A nanobody against a bacterial HTH cro/C1-type domain protein

An aspartate on one of the target's helices sat beneath the nanobody's first binding loop, with several side chains gathered around it. The target was a bacterial HTH cro/C1-type domain-containing protein. Nothing here was made or assayed; both the structures and the effects on binding are predictions.

Target sequence: MKDLNVAIDINKGMLGVINDMNELNFVDGIKTLNKLYGVTLKALARHTGINYSTLRCMCNTEDKCISNANCREAIQNLKVIYISK

Starting nanobody: QVQLQESGGGLVQAGGSLRLSCAASGRLFRYWAAGWFRQAPGKEREFVATVSSDGSSTVYADFVKGRFTLSRDNAKNMVYLQMNSLKPEDTAVYYCGAAPSRSPDIGPGEIDYWGQGTQVTVSS

Backbone model:
């Protein structure tokens, strides 16, 4: 990130995306975090528990490739890591 | 996932106007740039106009020459193309597209989701 104000704006957007994610928009959420907010697919794999290759497939094909239950678990993991209270 | 549905196409006389609408589903649409592209028979899909995710910046193809105005309403998940001073050359299927970018600098190759298209026919 290039300066503090840009970093703050990126973080706010990223948290908004994670809060808006659900199993119905999961692929869109992953794409948004990766392509728009710079969260690497390797970081997403680490934080969600989803294989890197599966996340890469999601981004390239629009196919979710995992169950709704696994999507909900992945979203909860992201919330714990990024949106703790 | 984001789904896009175009409407507002039809038959219109040259010099007339149409307003195209693109209705998006999904809460994440407001983070994505969106726009309109068109395809005449036998031609490649070409850029018409795109708008940033927050609606603050737009880019138009040179052939638009001020005749079209693009806007978006993120509260309603809508993108609109007001087309004025229509010419027979504007006859095409018009597609709404969305890309994971905040910036309106997107071409057809960067579009992840397309609508089904709406036909615009301009008679002389």
């Amino acid at each position: 990130m290039k300066d503090l104000n840009v970093a703050i704006d990126i973080n706010k957007g990223m948290l908004g995306v994670i809060n808006d994610m659900n199993e119905l928009n999961f692929v869109d959420g992953i794409k948004t975090l990766n392509k728009l907010y710079g969260v690497t697919l390797k970081a997403l794999a680490r934080h969600t528990g989803i294989n890197y290759s599966t996340l890469r497939c999601m981004c390239n094909t629009e196919d979710k490739c995992i169950s709704n239950a696994n999507c909900r678990e992945a979203i909860q993991n992201l919330k714990v890591i990024y949106i703790s209270k | 996932q984001v789904q896009l549905q175009e409407s507002g196409g039809g038959l219109v006389q040259a010099g007339g106007s149409l307003r195209l609408s693109c209705a998006a589903s999904g809460r994440l649409f407001r983070y994505w740039a969106a726009g309109w592209f068109r395809q005449a028979p036998g031609k490649e899909r070409e850029f018409v106009a795109t708008v940033s995710s927050d609606g603050s910046s737009t880019v138009y193809a040179d052939f638009v020459k001020g005749r079209f105005t693009l806007s978006r309403d993120n509260a309603k998940n809508m993108v609109y193309l007001q087309m004025n001073s229509l010419k027979p050359e504007d006859t095409a299927v018009y597609y709404c597209g969305a890309a994971p970018s905040r910036s309106p600098d997107i071409g057809p190759g960067e579009i992840d989701y397309w609508g089904q298209g709406t036909q615009v026919t301009v008679s002389s």

Numbering runs sequentially along each chain, without an antibody scheme. That aspartate was the target's Asp20, and the binder's CDR1 reached from it toward Asp28 and Thr32. CDR3 lay against the target's Lys31, Lys35, Leu36 and Glu62. Every swap below was in the binder, and each mutant was built on and compared with the reference, the best design up to that point.

L28F/W32F changed two CDR1 residues. Leu28 had rested against the target's Asp20, Asn25 and Asp28, while Trp32 lay on Asp28 and Lys31 and hydrogen-bonded to Thr32. Set against the reference, its predicted binding was judged worse. No reliable pose emerged. Phenylalanine is bulkier than leucine and lacks tryptophan's hydrogen-bond donor, so either swap could have been responsible.

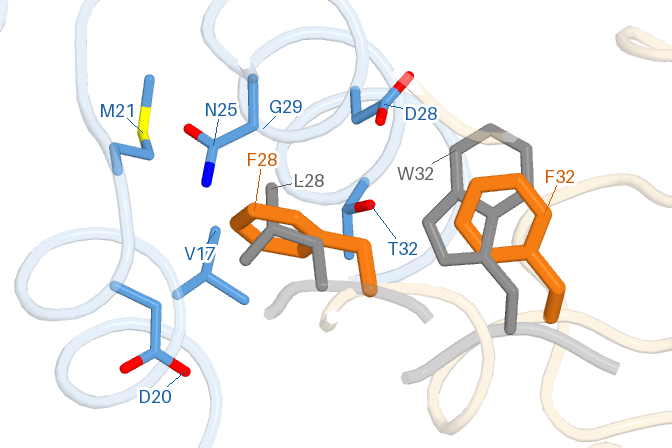
L28F/W32F near target Asp20, Asn25, Asp28 and Thr32, with old side chains gray, new ones orange and target residues blue. Only one of the repeated predictions is pictured each time, with dashes for its possible hydrogen bonds; a bond that most other predictions lack is treated as absent in the text.

L28K/R102Y replaced the same leucine along with CDR3's Arg102, which touched the target's Leu36. The expectation was that it weakened binding. The model could not place this mutant with confidence. A lysine might seem suited to the nearby aspartates, but charge may be a poor substitute for leucine's compact fit.

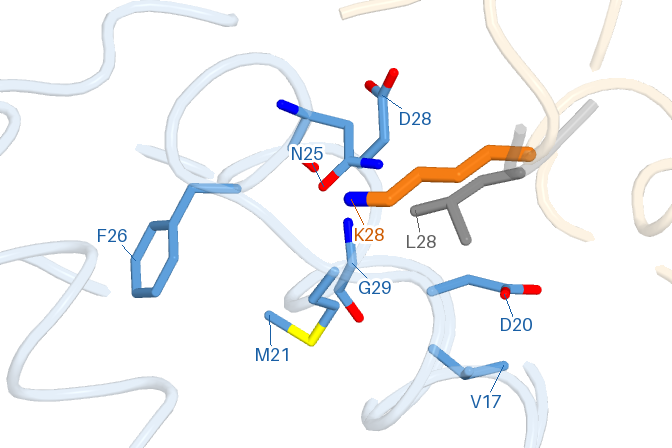
L28K beside target Asp20, Asn25 and Asp28.

R27Y stood alone, changing the CDR1 arginine that leaned on the target's Asp20. After this swap, the predicted affinity was lower. The binding mode became uncertain, and I suspect that the acidic patch favored the flexible positive side chain over a neutral ring.

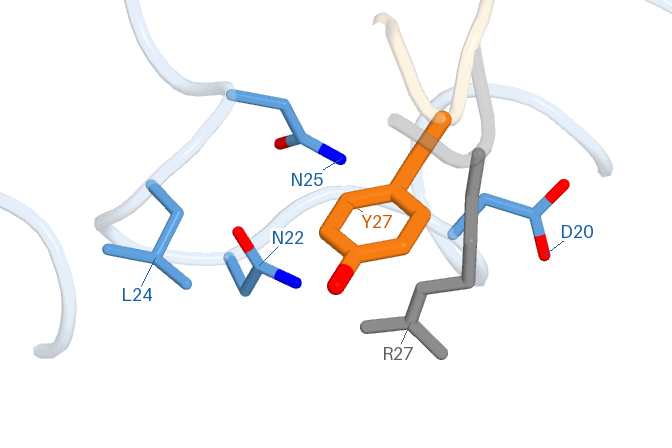
R27Y near target Asp20, Asn22 and Asn25.

D54S/R102Y combined a swap in CDR2, where Asp54 had no lasting contact, with replacement of the arginine on the target's Leu36. In this mutant, the modelled interaction was disfavored. It gave no dependable pose. Tyr102 had now appeared in two weaker mutants, though never by itself.

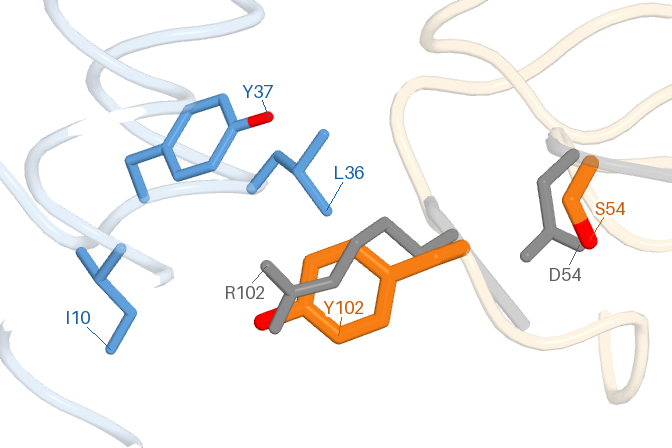
D54S/R102Y, with target Ile10, Leu36 and Tyr37.

Y31V/D112N touched both loops. Tyr31 had hydrogen-bonded to the target's Asp20 and Gly16 backbone while lying against Val17, and Asp112 formed salt bridges with the target's Lys31 and Lys35. The mutant was predicted to bind less strongly than the reference. Its position was unresolved. Valine has neither tyrosine's reach nor its hydroxyl, a plausible cost, although the pair could not be separated.

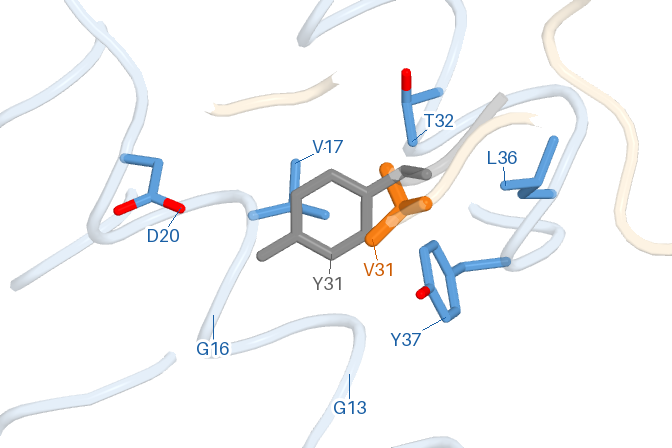
Y31V near target Gly16, Val17 and Asp20.

W32Y/P108V exchanged the tryptophan bonded to the target's Thr32 and a CDR3 proline with no persistent contact. Its computed binding was judged worse than the reference's. No convincing complex formed. Tyrosine may have put its donor in the wrong place, or losing the proline may have loosened the loop.

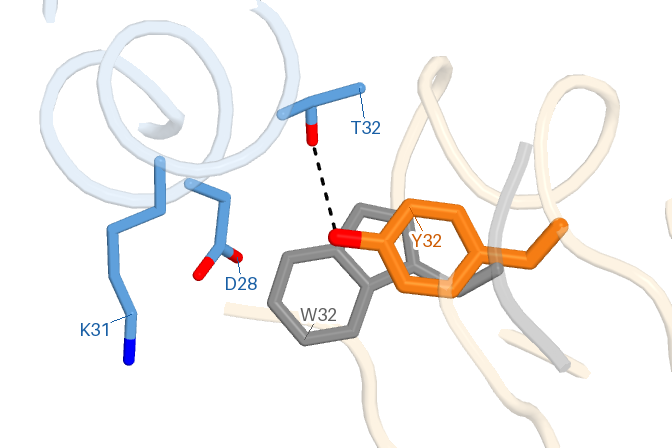
W32Y beside target Asp28, Lys31 and Thr32.

D112S/Y113R altered neighbors in CDR3. Asp112 had paired with the target's lysines, and Tyr113 hydrogen-bonded to the target's Asp28 and lay against Glu62. The prediction was that binding stayed about the same, so the reference stood. Arg113 formed salt bridges with Asp28 and Glu62, but Ser112 only grazed Lys31, and the binder's Trp32 lost touch with that lysine. Gains and losses may have cancelled.

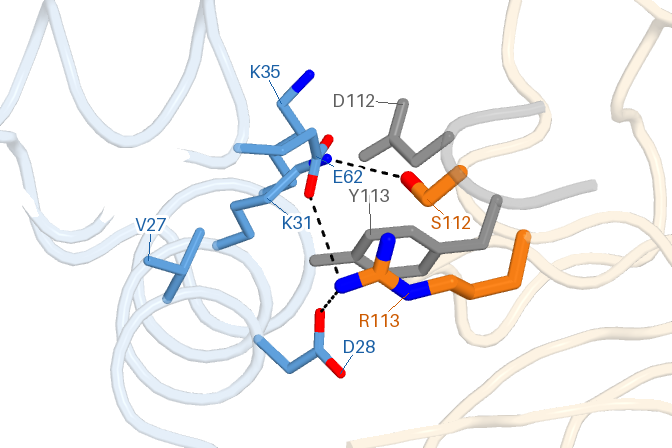
D112S/Y113R among target Asp28, Lys31, Lys35 and Glu62.

R30K/D112N changed CDR1's Arg30, salt-bridged to the target's Asp20, and the aspartate paired with Lys31 and Lys35. After these swaps, the predicted affinity was higher, and the mutant became the reference. Lys30 kept the bridge, whereas Asn112 merely brushed Lys31 and Glu62. The binder's Arg102 gained a hydrogen bond to the target's Leu36 backbone, but Val2, Trp32 and Tyr113 each gave up some contact. These contacts did not readily explain the gain.

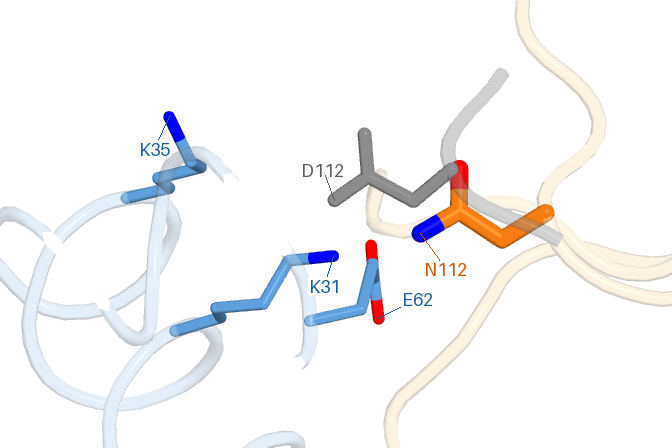
D112N near target Lys31, Lys35 and Glu62.

W32Q/S101L replaced the tryptophan on the target's Asp28 and Thr32, and a CDR3 serine that just reached Leu36. Here the modelled interaction was strongly disfavored. No trustworthy pose remained. Glutamine can donate a hydrogen bond but offers no broad ring, which may have mattered, as may the added bulk at 101.

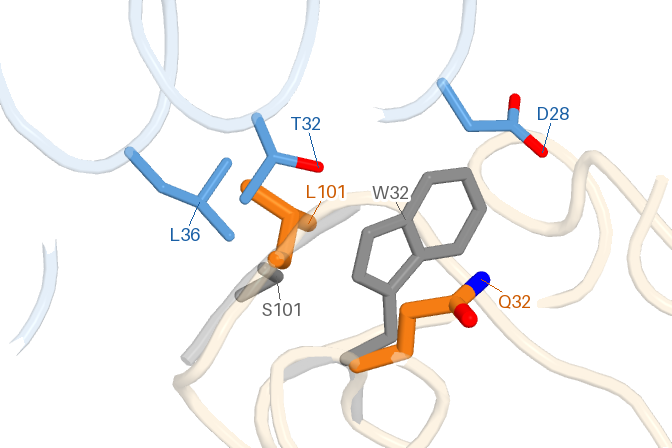
W32Q/S101L near target Asp28, Thr32 and Leu36.

S101G/R102K changed that serine and Arg102, which now lay against the target's Leu36 and Tyr37 and bonded to the Leu36 backbone. The mutant was predicted to bind far less strongly. It could not be docked with confidence. Keeping a positive charge was not enough, and glycine may have made the loop too mobile.

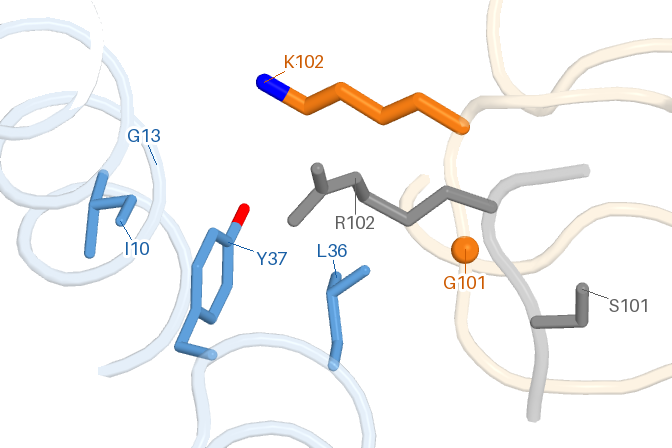
S101G/R102K near target Leu36 and Tyr37.

L28I exchanged the leucine on the target's Asp20, Asn25 and Asp28 for its isomer. Compared with the reference, its predicted binding was judged worse. The pose was uncertain. Isoleucine is just as large and hydrophobic but branches nearer the backbone, so this position seemed to select for shape.

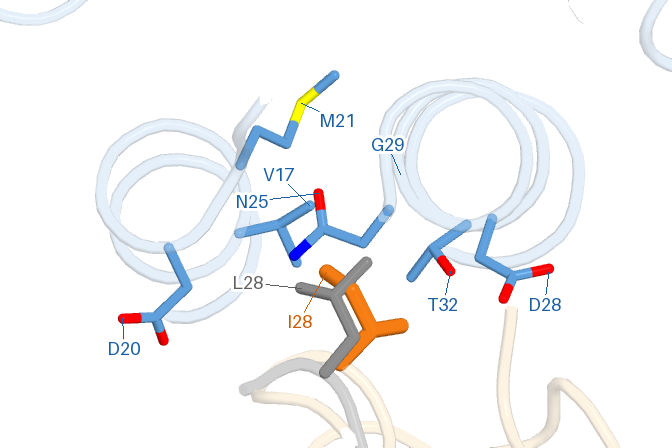
L28I beside target Asp20, Asn25 and Asp28.

R27L/R102N removed the arginine on the target's Asp20 and the one on Leu36 and Tyr37. The expectation was that it greatly weakened binding. No settled arrangement was found. Leucine offers an aspartate nothing polar, and asparagine may have covered Leu36 poorly, but their shares were unknown.

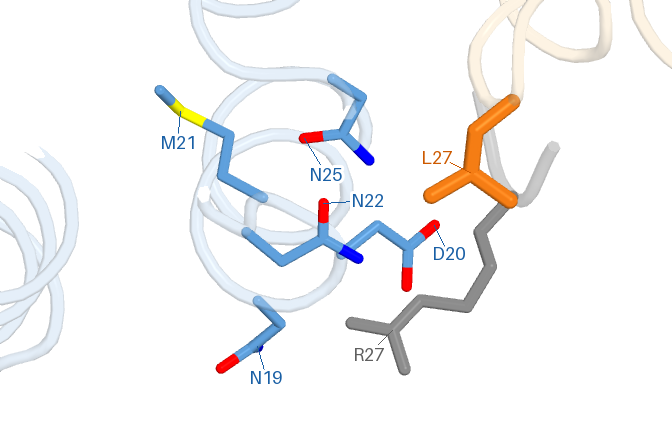
R27L near target Asp20, Asn22 and Asn25.

L28Y/K30R replaced the leucine lying between the target's Asp20 and Asp28, and returned the lysine bridging Asp20 to arginine. After these swaps, the predicted affinity was much lower. The model gave no reliable placement. Arg30 had been accommodated in the starting design, so I suspect the bulky tyrosine more, though the reversal may have contributed.

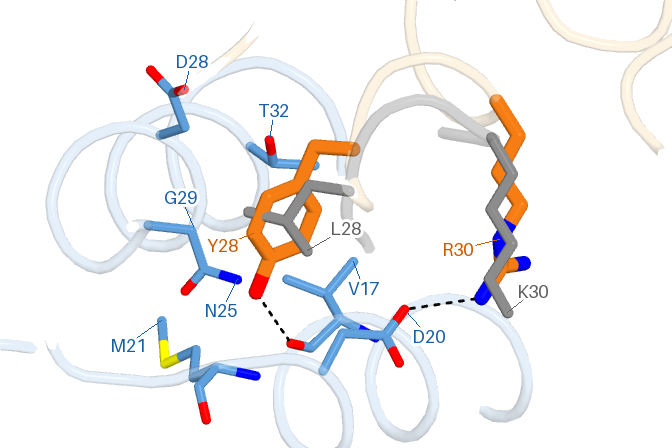
L28Y/K30R near target Val17, Asp20, Asn25 and Asp28.

Y113R came next on its own, replacing a tyrosine that touched and hydrogen-bonded to the target's Asp28. The modelled interaction was favored, and this mutant became the reference. Arg113 bridged the target's Asp28 and Glu62, and the binder's Val2 regained its backbone hydrogen bond to Asp28, with small shifts around Tyr31 and Arg102. Pairing with these carboxylates probably outweighed repulsion from the target's nearby Lys31. This time the gain could be assigned to a single swap.

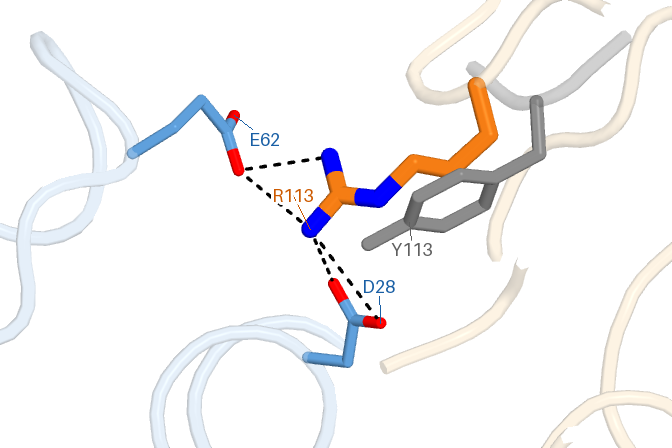
Y113R with target Asp28 and Glu62.

S53G/N112D changed a CDR2 serine with no regular contact and the asparagine that skimmed the target's Lys31 and Glu62. The mutant was predicted to bind more strongly and took over as the reference. Gly53 stayed clear of the target, while Asp112 restored the salt bridges to Lys31 and Lys35, despite sitting near the like-charged Glu62. Those bridges were a plausible cause. However, the glycine was never tested alone, and Asn112 had belonged to an earlier improvement, so the value of this charge may depend on neighbors such as Arg113.

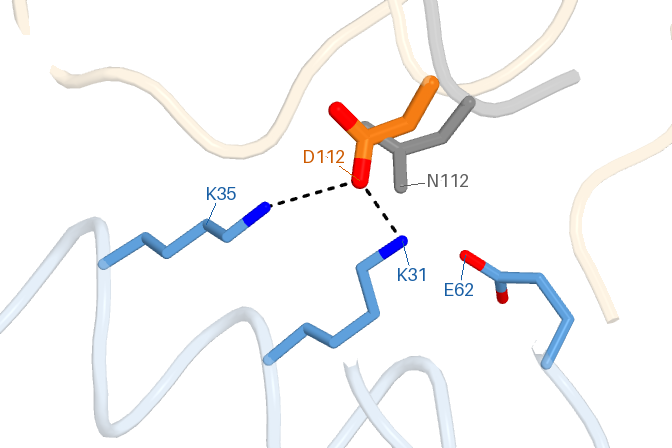
N112D near target Lys31, Lys35 and Glu62.

R27Y/L28Y replaced Arg27, by now salt-bridged to the target's Asp20, and the leucine against Asp20, Asn25 and Asp28. Its computed binding was judged far worse. Tyr27 made only glancing contacts. Tyr28 spread across the target from Val17 to Gly29 and bonded to the backbones of Val17 and Met21, but the binder's Tyr31 lost its hydrogen bonds to Gly16 and Asp20. The new ring apparently won its contacts at the expense of a well-placed neighbor, while the Arg27 bridge also disappeared.

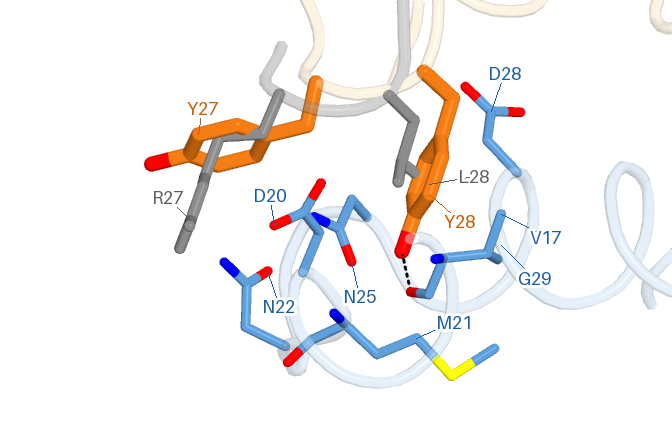
R27Y/L28Y among target Val17, Asp20, Met21, Asn25 and Asp28.

R102P/I106L changed the arginine bonded to the target's Leu36 backbone and a CDR3 isoleucine with no sustained contact. The prediction was that it strengthened binding, and both swaps entered the reference. Pro102 rested on Leu36, Leu106 stayed off the target, and the binder's Pro100 gained contact with the target's Thr32. Proline may have stiffened the loop while giving Leu36 a compact nonpolar partner, something tyrosine, lysine and asparagine could not do, although Leu106 may have helped.

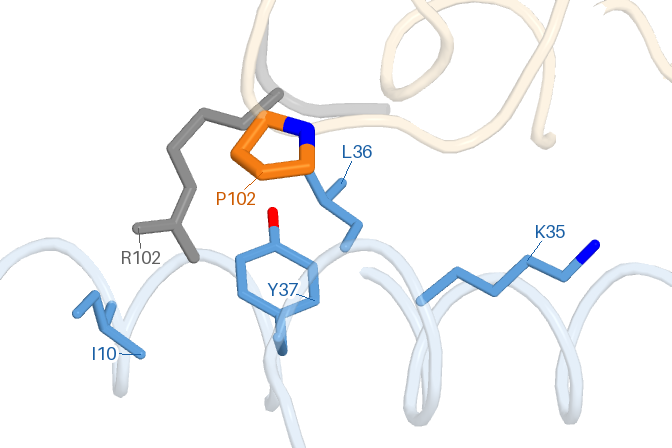
R102P near target Lys35, Leu36 and Tyr37.

Y31M/P100F replaced the tyrosine bonded to the target's Gly16, Val17 and Asp20, and the proline nestled against Lys31, Thr32 and Lys35. After these swaps, the predicted affinity was much lower. No credible pose was obtained. Methionine cannot reproduce the hydroxyl's bonding, and phenylalanine may have been too large for the proline's place.

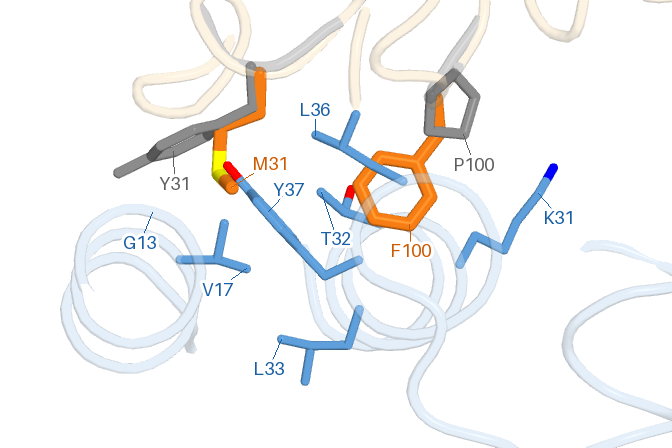
Y31M/P100F near target Val17, Lys31, Thr32 and Leu36.

R27N/S101F changed the arginine bridging the target's Asp20 and the serine at the edge of Leu36. The modelled interaction was disfavored. Asn27 hydrogen-bonded to the target's Asn25 and Asp20 backbone, and Phe101 lay against Lys35. These contacts probably failed to repay the lost positive charge, in keeping with the other swaps at 27.

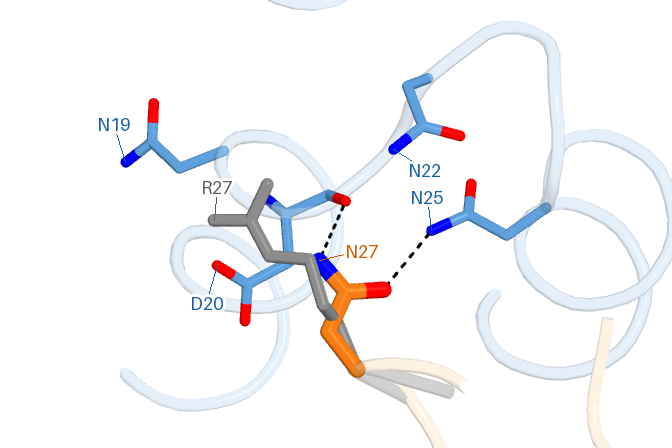
R27N near target Asp20, Asn22 and Asn25.

The best design overall was therefore the reference carrying R30K/S53G/R102P/I106L/Y113R, with Asp112 back as it began. It was predicted to bind far better than the starting nanobody, with moderate confidence in the modelled interface.

Final nanobody: QVQLQESGGGLVQAGGSLRLSCAASGRLFKYWAAGWFRQAPGKEREFVATVSGDGSSTVYADFVKGRFTLSRDNAKNMVYLQMNSLKPEDTAVYYCGAAPSPSPDLGPGEIDRWGQGTQVTVSS

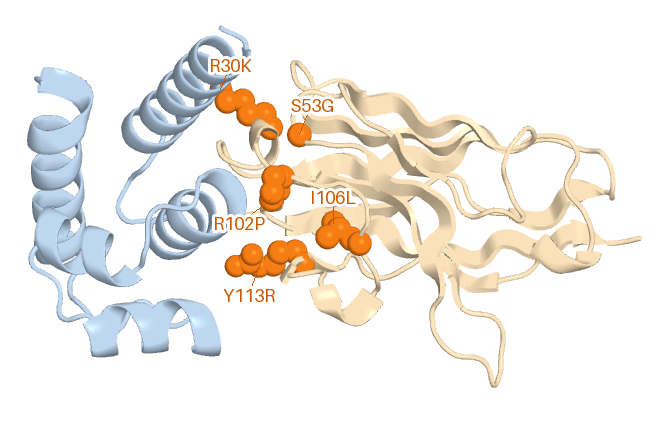
The whole final complex, with the target pale blue, the binder pale orange and side chains that differ from the start as orange spheres.

For this target, the predictions favored a CDR1 with positive side chains at 27 and 30 around the target's Asp20, leucine specifically at 28, and ring-bearing hydrogen-bond donors in Tyr31 and Trp32. In CDR3, they favored compact prolines at 100 and 102 against the helix bearing the target's Thr32 and Leu36, and arginine at 113 for Asp28 and Glu62. Beside that arginine, an aspartate at 112 appeared to suit the target's Lys31 and Lys35. They argued against neutral residues at 27 and against aromatic, charged or differently branched ones at 28. Replacing Tyr31 or Trp32, or adding bulk at 100 or 101, also fared poorly, though those swaps were only ever seen in pairs.